A tyrosine near the start of a helix marked one edge of the site on this target, a response regulatory domain-containing protein from Siphonobacter. The site continued along that helix and across to neighbouring loops bearing proline, leucine and aromatic side chains.

Target sequence: MFNCLLLHRSYLTNTLLEHYIRRTGCLDLTWTGSYSSEAVQEIRSGKYDLVFVSLPEPHSLLPEPLVTTLRHCKSLILSSLYPEHLYAHYQLERLHFLTEPFPAQQFQQAIEKYIALAESGY

Starting binder, a 91-residue minibinder: SRVAEVFDKLLRQPSGLSPEERRRRLEEIRRDLEAYKGFPRQLAALYEILDELAREGEAAKKAGRLNSEAEKQRYEAVLDARALAKAFMDQ

Predicted complex (target, then binder):
């Protein structure tokens, strides 16, 4: 079981990702929330193996403390309706970038790659 | 508009939420779907995903596996989102 945190921009994106995460059988989603100071504290706690961030539209900036924290994440998966290059200014090192909306198979493939990396000791 | 008609219809349906909570959720879903304005292929793909999730939720409900309030609310949200997404596609 991999312990997961989800930052979501909206109710709809949270609902969709939660469905996909629960289907995997190997991910335990134990915290969800918005782009808050509480999220920063949760990520910094070191309790999570995998962090999902459903990004806001490019003009809606993430808080600087959150961006700084996300830059240090070991295993970060990003998603957005918009092309990744529009978020390049954050300088985030992600494992995957998922273009929304994505089917369950694409999500499952991303998780299988994460598991392979985690088992190899990356 | 078609979206407004569907929104009002959904608001009048029975729900596990208070009327105020129901309106707030529907407004959040509508706002989220507004992001798909200009992305018609992505909206159609989203509709298909929502339709699949709705069918899965229906099967779970019939099998008696939809037991927690959280599960029921996620199912209701999928149904709302599917209906509103269809309305956006039709306008």
């Amino acid at each position: 079981m991999f312990n997961c945190l989800l930052l979501h921009r909206s109710y709809l994106t949270n609902t969709l990702l939660e469905h996909y995460i629960r289907r995997t059988g190997c991910l335990d989603l134990t915290w969800t929330g918005s782009y808050s100071s509480e999220a920063v504290q949760e990520i910094r706690s070191g309790k999570y193996d995998l962090v999902f961030v459903s990004l806001p539209e490019p003009h809606s900036l993430l808080p600087e403390p959150l961006v700084t924290t996300l830059r240090h994440c070991k295993s970060l998966i990003l998603s957005s309706l918009y092309p990744e290059h529009l978020y390049a200014h954050y300088q985030l090192e992600r494992l995957h970038f998922l273009t929304e909306p994505f089917p369950a198979q694409q999500f499952q493939q991303a998780i299988e790659k994460y598991i392979a990396l985690a088992e190899s000791g990356y | 508009s078609r979206v407004a008609e569907v929104f009002d219809k959904l608001l009048r349906q029975p729900s596990g939420l208070s009327p105020e909570e129901r309106r707030r959720r529907l407004e959040e879903i509508r706002r989220d779907l507004e992001a798909y304005k200009g992305f018609p292929r992505q909206l159609a793909a989203l509709y298909e995903i929502l339709d699949e999730l709705a069918r899965e939720g229906e099967a779970a409900k019939k099998a008696g596996r939809l037991n927690s309030e959280a599960e029921k609310q996620r199912y209701e949200a999928v149904l709302d989102a599917r209906a509103l997404a269809k309305a956006f596609m039709d306008q």

All structures and effects on binding described here were computed, not measured, and may be mistaken.

At the outset, the binder's second helix lay against the target's Ser10, Tyr11 and Leu12. Its third helix crossed the target's Pro101 loop and reached to target His19 and Arg23, while its fourth ran from the target's Tyr11 to Arg22. This design was the first baseline, meaning the best so far, on which each step was built.

The first step, Phe39→Ser with Leu46→Trp, came out about level in the prediction and was not kept. Serine in the binder's loop gave up phenylalanine's contacts with the target's Leu81 and Tyr82. Tryptophan on the third helix still met target Pro101 and also reached target Leu12 and Leu16. A gain may have offset a loss, or neither substitution may have mattered much.

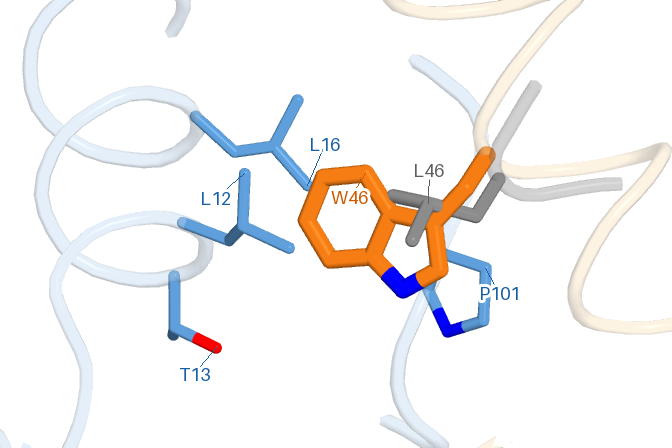
Leu46→Trp, with the old side chain in gray, the new one in orange, and the target's Leu12, Thr13, Leu16 and Pro101 in blue. The close-ups each come from a single predicted structure, whose polar contacts are dashed; some don't hold up in repeat predictions, and the text doesn't count them.

Asp32→Asn with Leu33→Gly, both on the second helix, fell far behind the baseline. Aspartate had hydrogen-bonded to the target's Ser10 and Leu12 backbone, whereas asparagine merely rested against that serine. Glycine lost leucine's packing against target Leu12. A carboxylate suits the exposed backbone amides at the start of a helix, and glycine tends to loosen helices, so either substitution could have been costly.

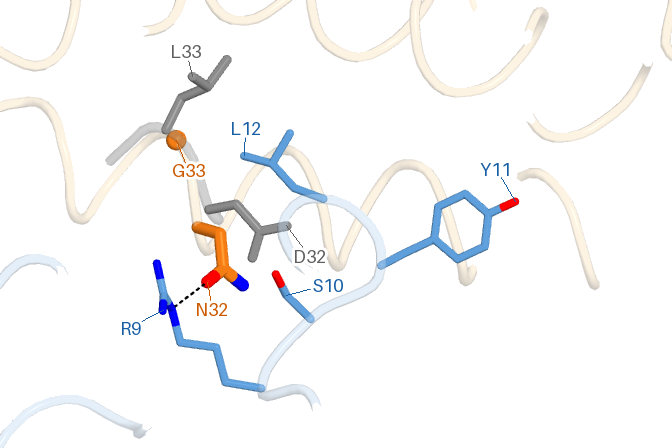
Asp32→Asn and Leu33→Gly beside the target's Arg9, Ser10, Tyr11 and Leu12.

Pairing Arg25→Gly with Val78→Gln gave a design far inferior by the score. On the second helix, arginine had both lain against the target's Tyr11 and hydrogen-bonded to it, and glycine did neither. On the fourth, valine had packed against target His19, while glutamine only grazed target Thr15. Losing support at both rings probably explained the drop, though the shares could not be separated.

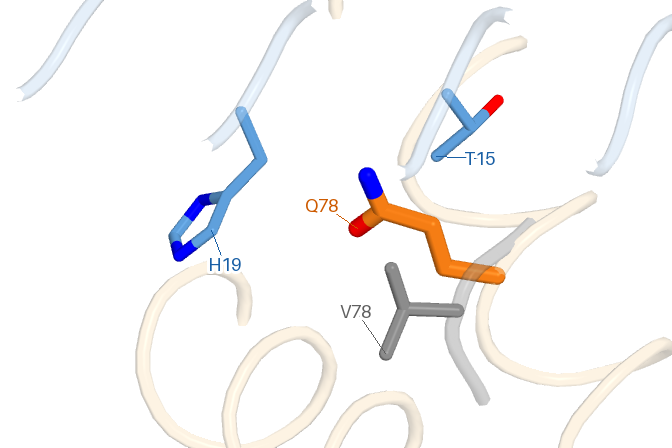
Val78→Gln with the target's Thr15 and His19.

Ala35→Ile left the prediction essentially unchanged, and the baseline stood. Alanine on the second helix had scarcely reached the target's Leu81, and isoleucine packed against both it and target Glu57. Nearby, binder Asp32 gained a salt bridge to target Arg9 but lost its bond to the target's Leu12 backbone. The extra bulk brought no clear net benefit.

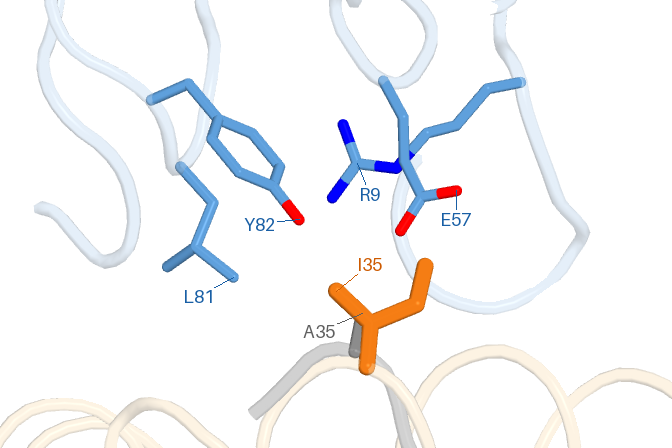
Ala35→Ile among the target's Arg9, Glu57, Leu81 and Tyr82.

Next came Gln42→Arg with Ala77→Ser, which roughly tied with the baseline and was set aside. Arginine on the third helix preserved glutamine's packing and added hydrogen bonds to the target backbone at Leu81 and Glu100. Serine on the fourth added one to target Tyr11, while binder Phe39 slipped off target Leu81. Polar groups must shed water to pair up, which may be why the new bonds brought no advantage.

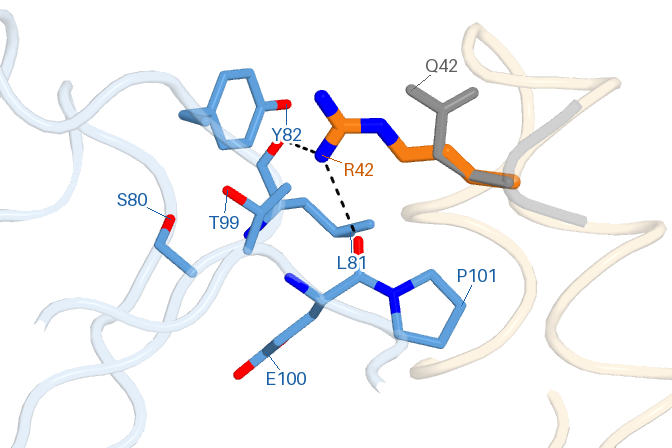
Gln42→Arg near the target's Leu81, Tyr82, Glu100 and Pro101.

With Ile49→Arg and Ala77→Ser, the design came out behind in the prediction. Isoleucine on the third helix had covered the target's Pro101, Phe102 and Pro103, but arginine made only glancing contacts. Serine this time just brushed target Thr15, in place of alanine's contact with target Tyr11. Since that serine had been tolerated in the previous step, a charge on the nonpolar patch seemed the likelier cause.

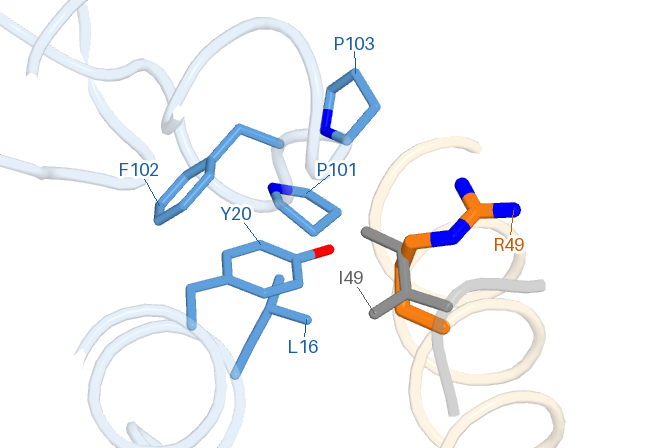
Ile49→Arg with the target's Leu16, Tyr20, Pro101, Phe102 and Pro103.

Ile49→Leu together with Ala81→Val was inferior by the score. Leucine held on to the target's Pro101 but lost target Phe102 and Pro103, while valine on the fourth helix firmed up alanine's faint contact with target Leu12. The pattern suggested that position 49 needed shape as well as hydrophobicity, since isoleucine branches closer to the backbone than leucine and fills space differently.

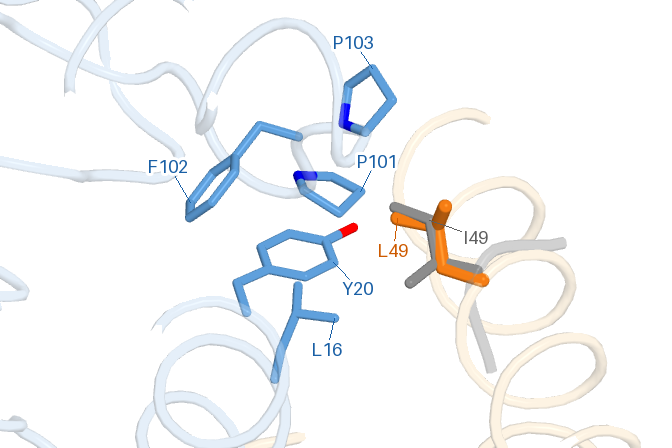
Ile49→Leu shown with the target's Pro101, Phe102 and Pro103.

The combination of Leu53→Asn and Ala81→Met came out ahead in the prediction and became the baseline. Methionine's long, flexible side chain spread over the target's Tyr11, Leu12 and Thr15, a surface alanine had hardly reached. Asparagine on the third helix gave up most of leucine's contact with target His19, which instead hydrogen-bonded to binder Arg74. Better filling at position 81 was a plausible explanation, but Arg74 also moved away from the like-charged target Arg22, and neither substitution was tested alone.

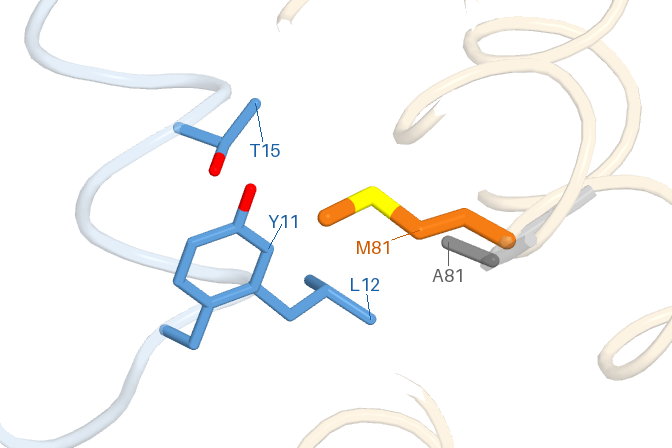
Ala81→Met beside the target's Tyr11, Leu12 and Thr15.

On that baseline, Gln42→Lys with Val78→Ile proved superior by the score, and both were carried forward. Lysine added hydrogen bonds to the target backbone at Leu81 and Glu100, where carbonyl oxygens offer natural partners for an ammonium group. Isoleucine reached target His19, which valine had by then stopped contacting consistently. Binder Asn53 also gained hydrogen bonds to the target's His19 and Arg23, and binder Arg74 formed a salt bridge with target Glu18. Arginine at 42 had earlier made the same backbone bonds without a gain, so those alone might not explain the result.

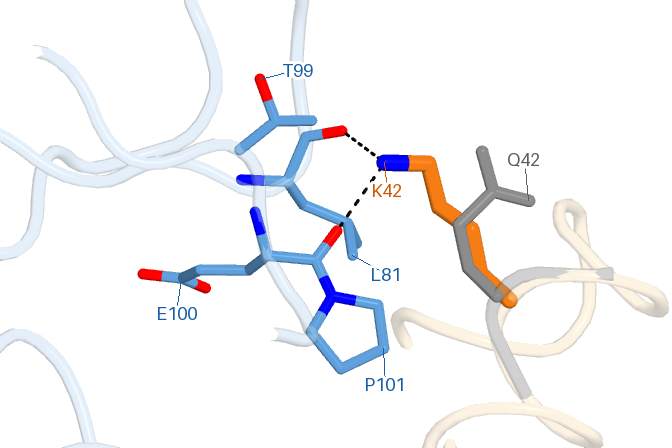
Gln42→Lys with the target's Leu81, Thr99, Glu100 and Pro101.

Ile29→Pro and Phe39→Leu put the design behind the baseline. Leucine failed to maintain phenylalanine's contacts with the target's Leu81 and Tyr82. Proline still touched target Tyr11, as isoleucine had, but it lacks a backbone amide hydrogen and may have strained the second helix. The loss of Phe39 had been tolerated in the first step, albeit with a different partner, which cast some suspicion on the proline.

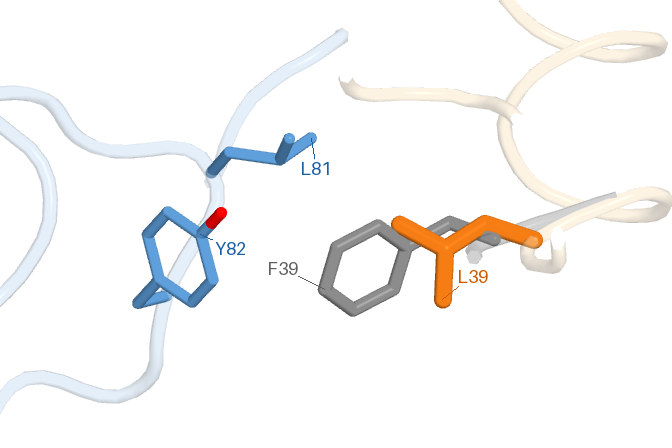
Phe39→Leu near the target's Leu81 and Tyr82.

The step combining Asp32→Val with Lys42→Arg was far inferior by the score. Arginine reproduced lysine's contacts. Valine, however, could not replace aspartate's hydrogen bonds to the target backbone at Tyr11 and Leu12, and touched target Thr13 instead. The binder's Ile29 and Leu33 also lost their packing in that region. This pointed to Asp32 as an anchor for the second helix, consistent with the earlier large drop when it was replaced.

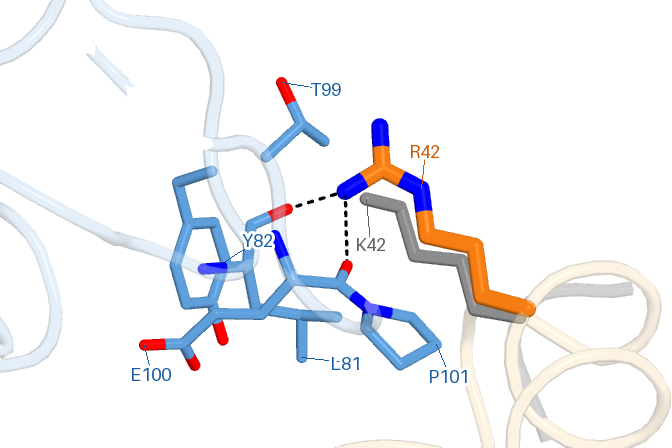
Lys42→Arg among the target's Leu81, Tyr82, Thr99, Glu100 and Pro101.

Arg74→Ile, made alone, came out ahead in the prediction and joined the baseline. Arginine on the fourth helix had formed a salt bridge with the target's Glu18 but also sat near the positive charge of target Arg22. Isoleucine packed against target Glu18 and His19 without that repulsion, and binder Arg25 regained its hydrogen bond to target Tyr11. Beside this mixture of charges, a compact nonpolar side chain was apparently worth more than the salt bridge.

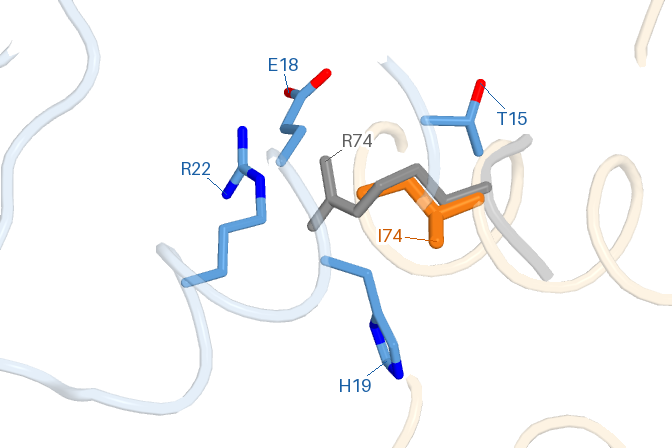
Arg74→Ile with the target's Thr15, Glu18, His19 and Arg22.

Lys42→Gln with Ile74→Arg restored two starting residues and finished behind in the prediction. Glutamine lost the bonds to the target's Leu81 and Glu100 backbone, and arginine retained contact with target His19 but not target Glu18. The result agreed with the previous step's preference for isoleucine, leaving lysine's own contribution uncertain.

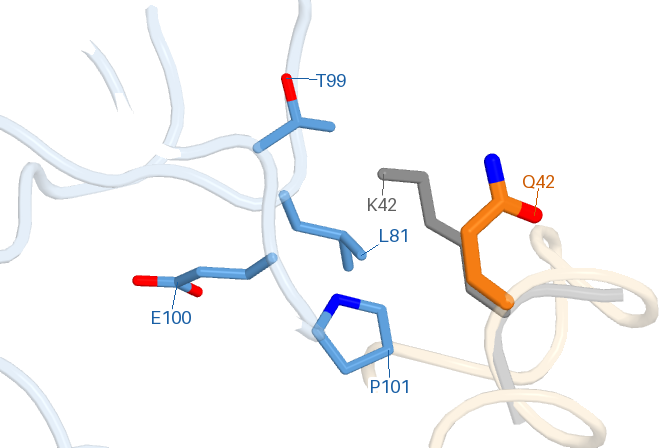
Lys42→Gln beside the target's Leu81, Thr99, Glu100 and Pro101.

By the score, Glu56→Trp was about equal to the baseline, so it was not adopted. Glutamate on the third helix had formed a salt bridge with the target's Arg23, whereas tryptophan lay against that arginine and target His19. Binder Glu52 took over the salt bridge, which may have cushioned the change.

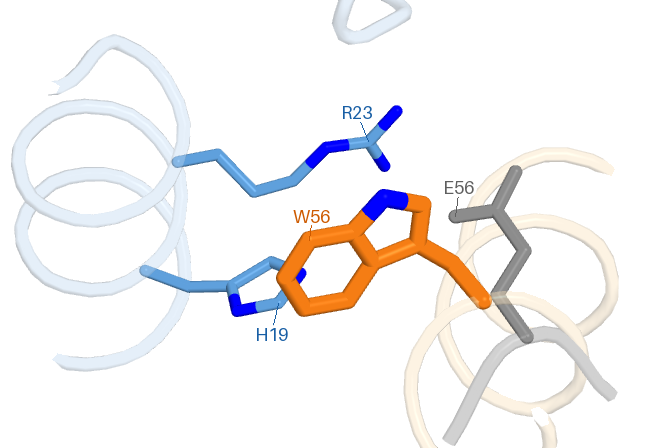
Glu56→Trp with the target's His19 and Arg23.

A design carrying Glu56→Ile and Met81→Glu came out behind. Isoleucine made little contact with the target's Arg23, which lost both its salt bridge and its hydrogen bond with binder Asn53. Glutamate at 81 kept methionine's contacts with target Leu12 and Thr15 and added a hydrogen bond to the threonine, but placed a charge against the leucine. Either partial burial of that charge or the lost pairing could have been responsible.

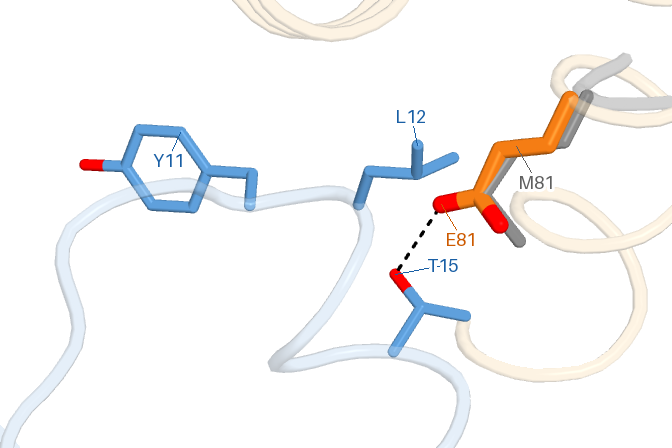
Met81→Glu near the target's Tyr11, Leu12 and Thr15.

Glu28→Phe with Asn53→Asp ran about even in the prediction, leaving the baseline in place. Phenylalanine on the second helix rested against the target's Tyr11, as glutamate had. Aspartate exchanged asparagine's hydrogen bonds to target His19 and Arg23 for a salt bridge with that arginine and a hydrogen bond to target Tyr20. This region seemed to accept more than one polar arrangement.

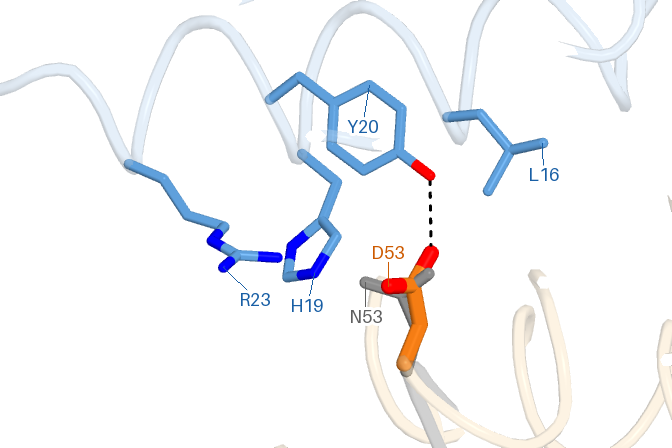
Asn53→Asp among the target's Leu16, His19, Tyr20 and Arg23.

The best design overall carried Gln42→Lys, Leu53→Asn, Arg74→Ile, Val78→Ile and Ala81→Met. It came out far ahead of the start in the prediction, and its interface was modelled with confidence.

Final sequence: SRVAEVFDKLLRQPSGLSPEERRRRLEEIRRDLEAYKGFPRKLAALYEILDENAREGEAAKKAGRLNSEAEKQIYEAILDMRALAKAFMDQ

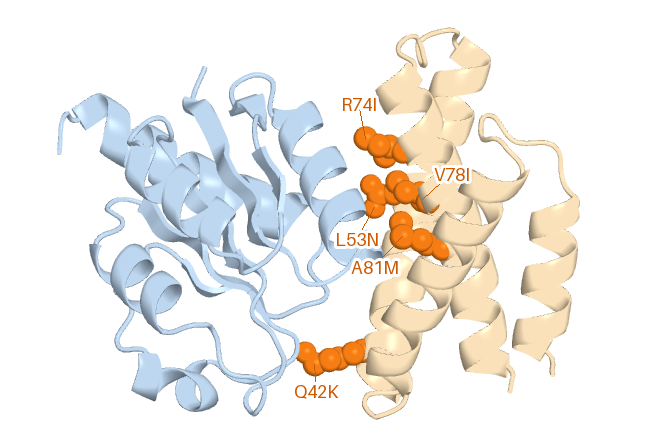
The whole final complex, with the target in pale blue, the binder in pale orange and the side chains that differ from the start as orange spheres.

Taken together, the predictions favored a binder that held the start of the target's helix with an aspartate at 32, supported by Arg25, Ile29 and Leu33 around the target's Tyr11 and Leu12. Over the target's Pro101 loop they favored isoleucine at 49, with a lysine at 42 bonding to exposed backbone. Along the target's helix they preferred nonpolar side chains, namely methionine at 81 and isoleucines at 74 and 78, while polar residues at 53 and 56 partnered target Arg23. Of the retained substitutions, only Arg74→Ile was tested alone.

The less favored designs put glycine or proline in the second helix, replaced Asp32 or Ile49, set a charge against nonpolar surface, or placed arginine near the target's Arg22. Added bulk or hydrogen bonds did not reliably improve predicted binding, and the designs that advanced kept the existing anchors while extending nonpolar packing along the target's helix.